Substitutions in a nanobody modelled against an ArsR family regulator

The target is an ArsR family transcriptional regulator, or possibly one domain of it. The binder is a 118-residue nanobody. Every structure and every effect on binding described here comes from a computer prediction, not a measurement.

Target sequence: MHKIEIVKKDGKKVTYDLTPSAKVAFEAEFKTGWRKRLGELQMESDLWWFAWRLEKDAGKTDLAFGDEYINQYSDVDLVYDSKNG

Starting nanobody: QVQLVESGGGLVQAGGSLRLSCAASGSIFSRHNMGWYRQAPGKQRDFLAVINLWWYTKYADSVKGRFTISRDNAKNTAYLQMNSLKVEDTAVYYCAAIRFGRVEPDYWGQGTQVTVSS

Structure prediction before any mutation:
Amino acid sequence: MHKIEIVKKDGKKVTYDLTPSAKVAFEAEFKTGWRKRLGELQMESDLWWFAWRLEKDAGKTDLAFGDEYINQYSDVDLVYDSKNG
Amino acid sequence: QVQLVESGGGLVQAGGSLRLSCAASGSIFSRHNMGWYRQAPGKQRDFLAVINLWWYTKYADSVKGRFTISRDNAKNTAYLQMNSLKVEDTAVYYCAAIRFGRVEPDYWGQGTQVTVSS
Repeated sequence: MHKIEIVKKDGKKVTYDLTPSAKVAFEAEFKTGWRKRLGELQMESDLWWFAWRLEKDAGKTDLAFGDEYINQYSDVDLVYDSKNG
Repeated sequence: QVQLVESGGGLVQAGGSLRLSCAASGSIFSRHNMGWYRQAPGKQRDFLAVINLWWYTKYADSVKGRFTISRDNAKNTAYLQMNSLKVEDTAVYYCAAIRFGRVEPDYWGQGTQVTVSS
């Protein structure tokens, strides 16, 4: 399962599954396949966009995507969990 | 402490095949694109192939169609299948782990020698 991991300023981590709906929303926003765009461009801002969208979908933020949202955190990663869940 | 370990190098005749393996820790493998590079004597280290966390791949033109990169996330191992080997493929082959969005690898293996004889 692909996951987005965000790191809070105190070093604690929060993870979200990279859901089908977040992938579809990303593709509608950027007009390209999420696998292709992430693979070709390798833009960290795309990981922040996923983090933001997943938190918005979970009711964890009312902020628009941008610096105010991103500046709440210290880091973001894409992680693959090979364990069947 | 060695973080990436290549294996499977050796001597092979031209036209032959070889499969290289790269074992990594789970913490590296779960977060990194995996790549293969090579360096022939007196030359710079050249990119060959990369595979990301969702199996998107890129290849150097010199090896496209002959080499195949793969990854097995359950075994924390990346592979390079090398077919139709040529004498000019003779080099030390390196595994690399590259974090998303970075140009330079975080980790390199120690390298494994591949020698292709005519």

The site combines a helical face, including target W34, R35, L38, G39 and L47, with a strand from D75 to Y80. Loop residues Q42 and M43 and strand residues H2 and E5 also contribute. Residues are numbered sequentially along each chain, without an antibody numbering scheme. All substitutions are in the nanobody, and each variant is made from and compared with the working design, the best one so far.

1. Y56F + V103T raises computed binding and becomes the working design. In CDR2, Y56 lies against target K36, G39 and E40 and hydrogen-bonds to E40. Phenylalanine gives up that bond but keeps the packing and adds R35, suggesting that the ring matters more than the hydroxyl. Binder N52 gains a hydrogen bond to the target G39 backbone. Neither residue at 103 makes steady contact, although the two substitutions are not tested apart.

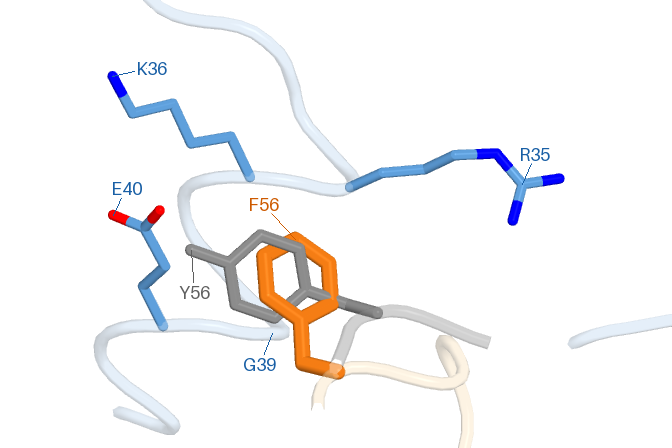
Y56F beside target R35, K36, G39 and E40, with the old side chain in gray, the new one in orange and the target in blue. In every panel, a dashed line is a polar contact in that particular model; some don't hold up in repeat predictions, and the text doesn't count them.

2. S30T + R31S + F100W is predicted to bind far worse. Before the change, S30 bonds backbone to backbone with target Y80, R31 forms salt bridges with E5 and D77, and F100 rests on Q42, M43 and L47. The variant cannot be placed reliably on the target, so its contacts are unknown. Lost charge and added bulk are both plausible causes.

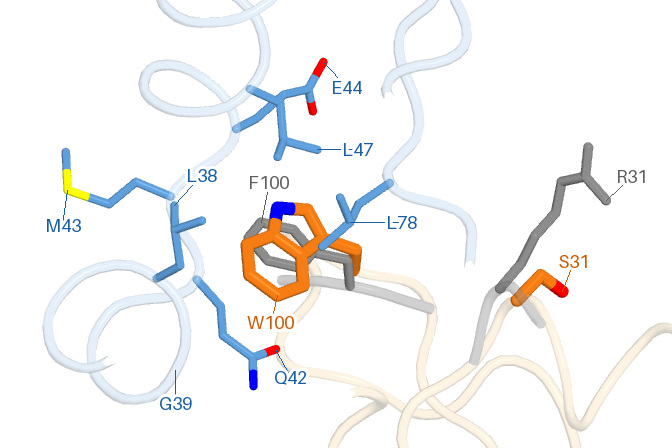
F100W and R31S, shown with target L38, Q42, M43, L47 and nearby residues.

3. N33V + N52G + F56W lowers computed binding. The asparagines hydrogen-bond to target Q42 and the G39 backbone, respectively, whereas valine and glycine make no lasting contact. Tryptophan at 56 keeps G39 and E40 but leaves R35 and K36. Any of these losses could contribute.

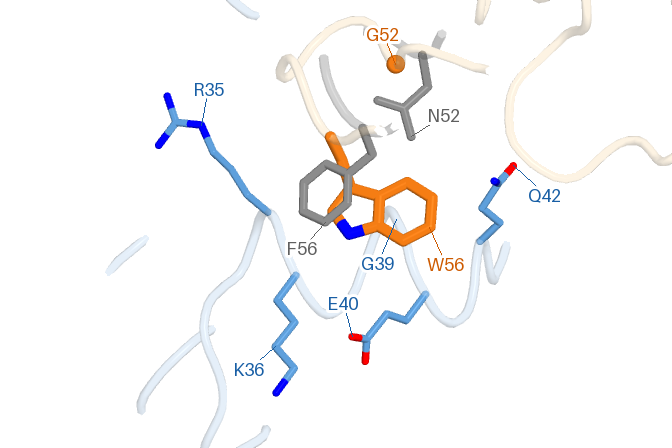
F56W and N52G near target R35, K36, G39, E40 and Q42.

4. R99A + F100H is far inferior by the score. In CDR3, R99 pairs with target D75 and D77 and hydrogen-bonds to the V76 backbone, all of which alanine forfeits. Histidine stays near the phenylalanine's place, touching target L38, Q42 and L47 and bonding to the M43 backbone. The lost salt bridges are a likely cause, though a polar ring may also suit this greasy patch poorly.

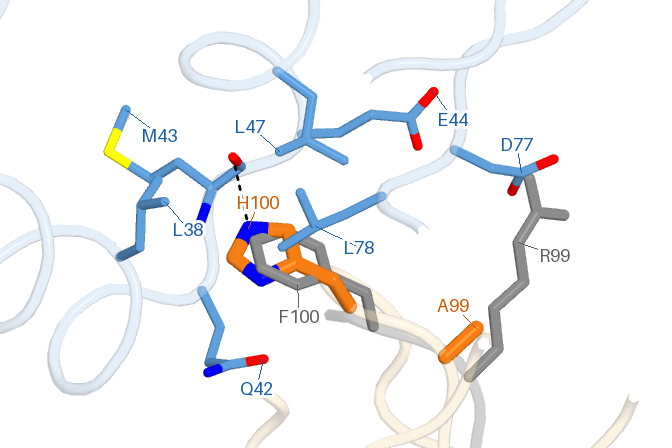
F100H and R99A with target L38, Q42, M43, L47, D77 and their neighbours.

5. With N52P + R99G, computed binding falls steeply. Proline loses the bond to target G39, and glycine leaves D75 and D77 without the arginine. Binder L53 also loses its hold on target H2 and L78, while W55 meets K36, G39 and E40. Removing R99 again accompanies a large loss, but proline may itself distort CDR2.

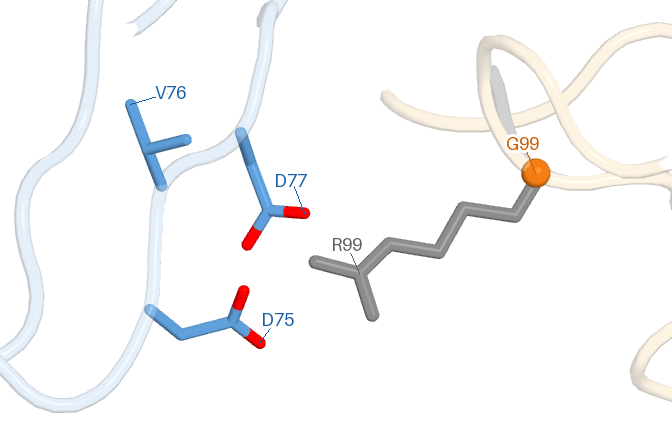
R99G opposite target D75, V76 and D77.

6. F100L alone is predicted to bind much worse. Phenylalanine covers target Q42, M43 and L47, but leucine touches only L78. Binder G101 loses a hydrogen bond to target Q42, and binder R31 its salt bridge to D77. Being hydrophobic is apparently not enough here: the side chain probably needs the reach and shape to span the patch.

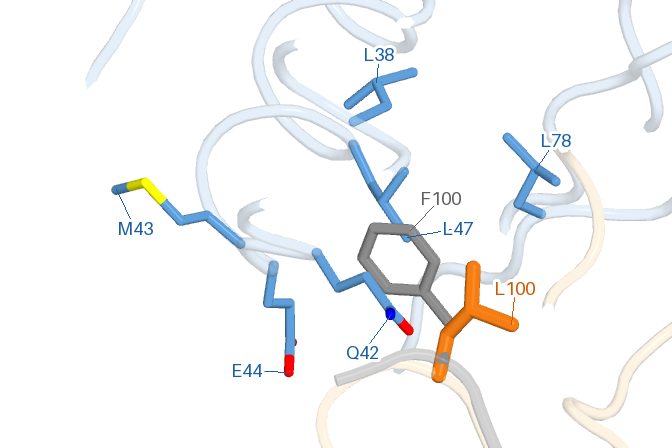
F100L among target L38, Q42, M43, E44, L47 and L78.

7. N33D sends computed binding down. Asparagine hydrogen-bonds to target Q42, which aspartate hardly reaches, and binder N52 and W54 lose contact with target G39. The two side chains are similar in size, so the likely cause is the exchange of an amide, which can donate a hydrogen bond, for a charged group that cannot.

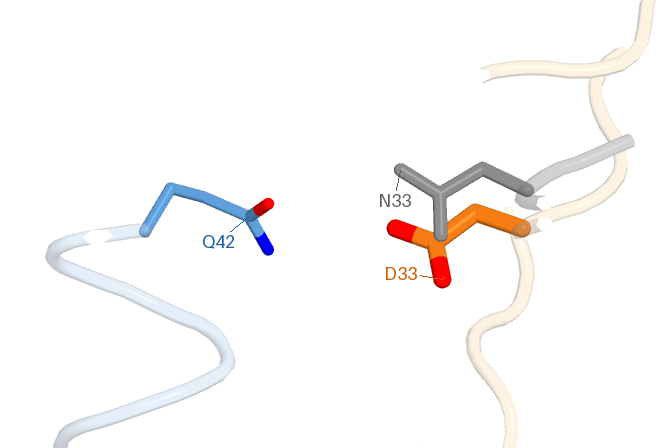
N33D next to target Q42.

8. N52T + W54L + M100 in place of F100 (F100M) is superior by the score and is carried forward. Leucine covers the same target residues as tryptophan, H2, W34, R35, L38, G39 and L78, without the hydrogen bond to H2. Threonine only grazes G39 and Q42. Flexible methionine keeps target Q42 and L47, leaves M43 and adds L38 and L78. Binder R102 gains a salt bridge to target E44, while the R31 bridge to D77 and a G101 hydrogen bond to Q42 disappear. Leucine may fit its hydrophobic surroundings more easily, but the gain belongs to the set as a whole.

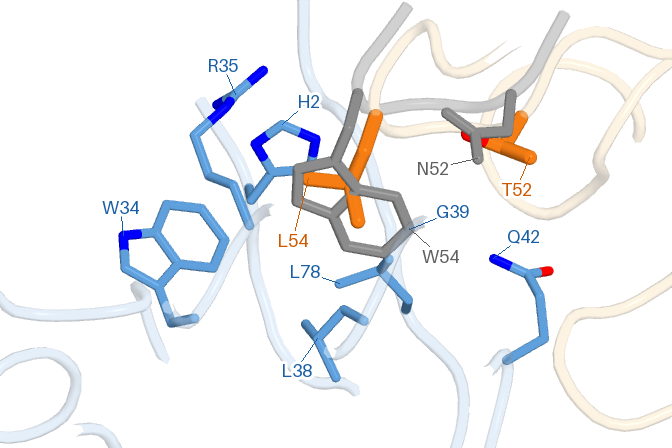
W54L and N52T with target H2, W34, R35, L38, G39, Q42 and L78.

9. L53I brings a large drop in computed binding. Both isomers hydrogen-bond through their backbone to target H2 and lie against L78, so the contacts do not explain the result. Isoleucine branches closer to the backbone, which might strain the CDR2 loop.

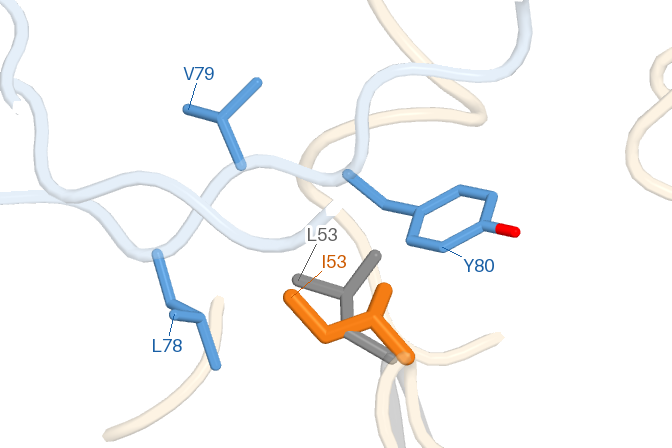
L53I beside target L78, V79 and Y80.

10. S30A + N33S + L54S is predicted to bind far worse. Alanine preserves the backbone bond to target Y80, but serine at 33 no longer holds Q42. Serine at 54 hydrogen-bonds to R35 and G39 while giving up leucine's packing on H2, W34, L38 and L78. The new polar contacts probably cannot repay the lost hydrophobic burial, though the change at 33 may share the blame.

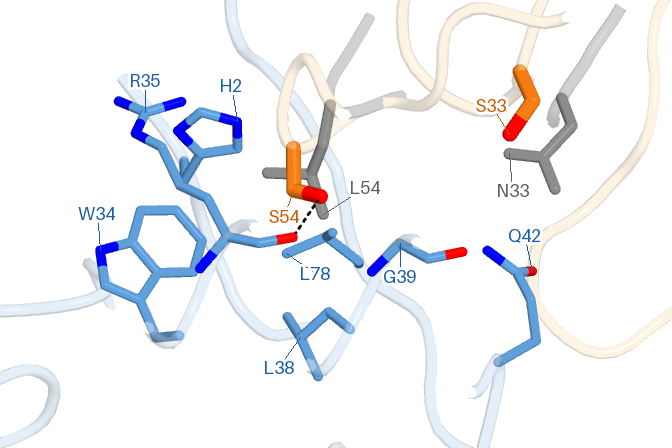
L54S and N33S with target H2, W34, R35, L38, G39, Q42 and L78.

11. F56W leaves computed binding about level, and the working design keeps phenylalanine. Tryptophan retains target K36, G39 and E40 but not R35, and binder R102 loses its salt bridge to E44. This surface seems to accept either ring, which hints that the asparagine substitutions mattered more in variant 3, although the background there differs.

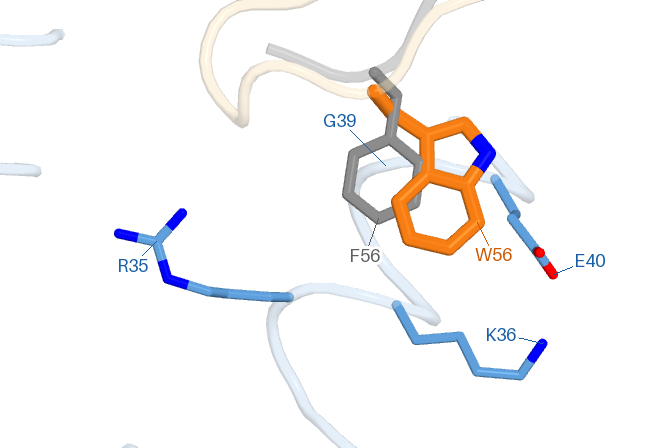
F56W against target R35, K36, G39 and E40.

12. L54R is markedly inferior by the score. Arginine abandons the hydrophobic cluster around target W34, L38 and L78 and instead packs and hydrogen-bonds with Y80. Binder W55 and N73 lose their contact with Y80, and L53 loses its bond to H2. A positive charge is probably costly to bury here, especially beside target R35.

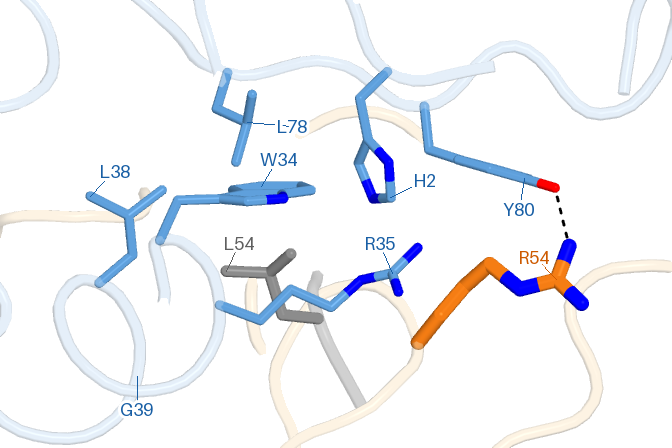
L54R with target H2, W34, R35, L38, G39, L78 and Y80.

13. Computed binding drops sharply with W55K + G101W. W55 rests on target Y80, whereas lysine finds no steady partner. Tryptophan at 101 reaches target E44, L47 and V76, but the backbone-to-backbone bond that glycine still makes with Q42 is gone. Binder L53 also loses its bond to target H2. Either the missing ring at 55 or the bulk at 101 could be responsible.

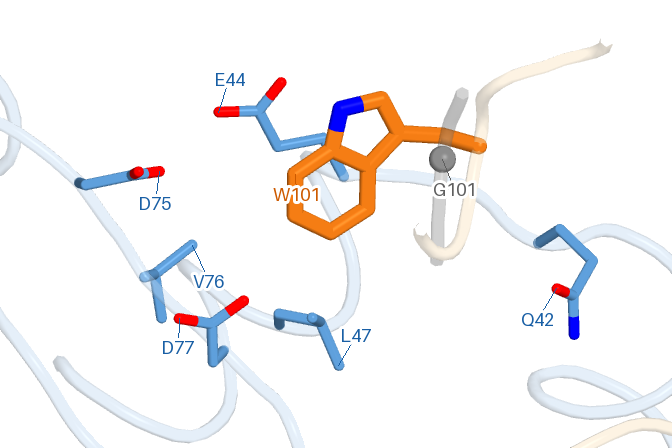
G101W near target Q42, E44, L47, D75, V76 and D77.

14. S30L is predicted to bind worse. Leucine keeps the backbone bond to target Y80 and adds packing against it, so no lost contact accounts for the decline. A larger side chain may crowd a spot where binder W55 and N73 already meet that tyrosine.

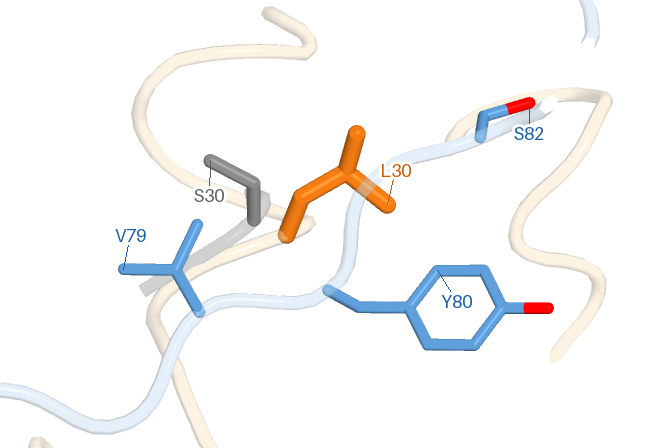
S30L beside target V79, Y80 and S82.

15. L53V takes computed binding far down. Valine keeps the contacts with target H2 and L78, but the nanobody shifts on the target and its F56 leaves R35 and K36. Like isoleucine, valine branches near the backbone, so leucine's shape may help to seat CDR2.

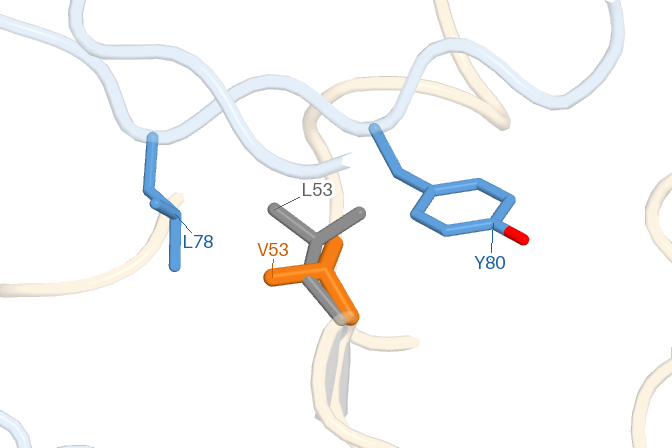
L53V with target L78 and Y80.

16. R31G + L53I + L54I is inferior by the score. Glycine loses the salt bridge to target E5, though it also removes a positive charge near target K13. I53 keeps H2 and L78 and adds V79. I54 retains H2, W34, R35 and L38 and gains a backbone bond to R35, but leaves G39 and L78. The decline is milder than with L53I alone, so the other substitutions appear to offset part of its cost, perhaps through new contacts from binder G101 and R102 to target Q42, E44 and V76.

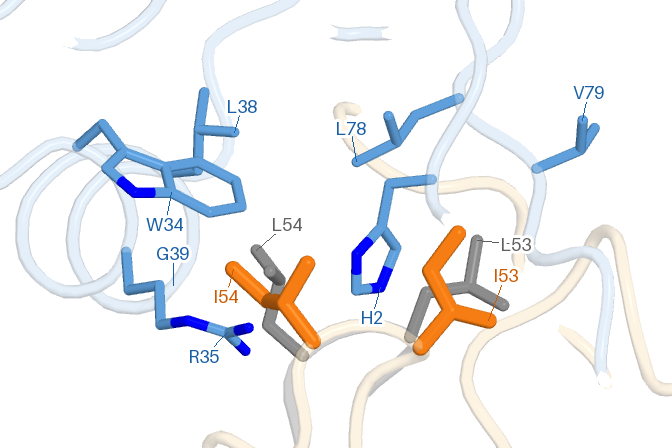
L54I and L53I with target H2, W34, R35, L38, G39, L78 and V79.

17. M100F raises computed binding and becomes the working design. Phenylalanine keeps methionine's contacts with target L38, Q42, L47 and L78 and adds M43, while binder G101 regains its lost hydrogen bond to Q42. The broad ring probably fills the patch more completely. This reversal suggests that variant 8 owes its gain to N52T, W54L or both.

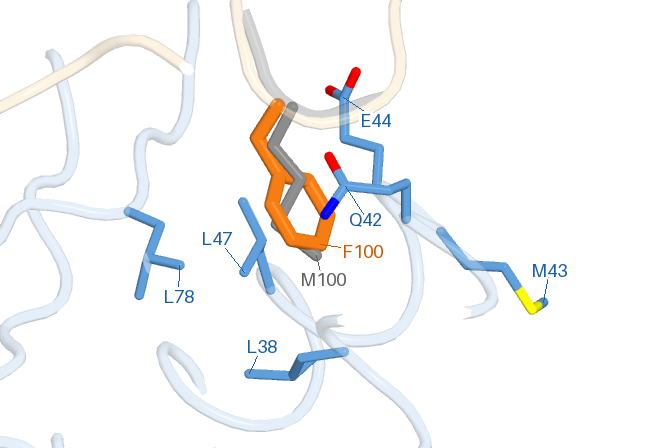
M100F among target L38, Q42, M43, E44, L47 and L78.

Variant 17 is the best design overall. It carries N52T, W54L, Y56F and V103T, has a confidently modelled interface, and is predicted to bind far better than the starting nanobody.

Final nanobody: QVQLVESGGGLVQAGGSLRLSCAASGSIFSRHNMGWYRQAPGKQRDFLAVITLLWFTKYADSVKGRFTISRDNAKNTAYLQMNSLKVEDTAVYYCAAIRFGRTEPDYWGQGTQVTVSS

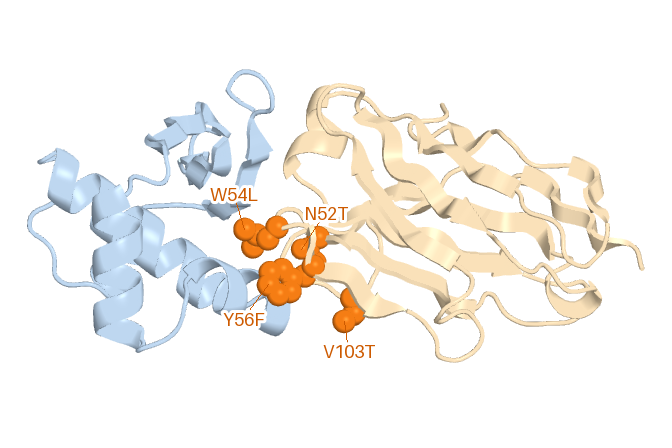
The final complex, with the target in pale blue, the binder in pale orange and the side chains that differ from the start as orange spheres.

Against this target, the predictions favor well-fitted hydrophobic side chains at the centre of the interface. Binder position 54 suits leucine, packed against target W34, L38 and L78, and position 100 suits phenylalanine, spanning L38, Q42, M43, L47 and L78. Position 53 favors leucine over its branched relatives isoleucine and valine. Position 56 accepts a phenylalanine or tryptophan ring over target K36, G39 and E40.

Around this centre, the predictions favor the neutral amide of N33 facing target Q42 and a small residue at 30, whose backbone pairs with Y80. They also support keeping R99 for target D75 and D77, R31 for E5, W55 for Y80 and G101 for Q42, although these four are changed only in combination with others. The choices to avoid are a charged or small polar residue at 54, leucine at 100 or 30, and aspartate at 33. Extra contacts alone do not ensure better computed binding, and even an exchange of isomers can be costly.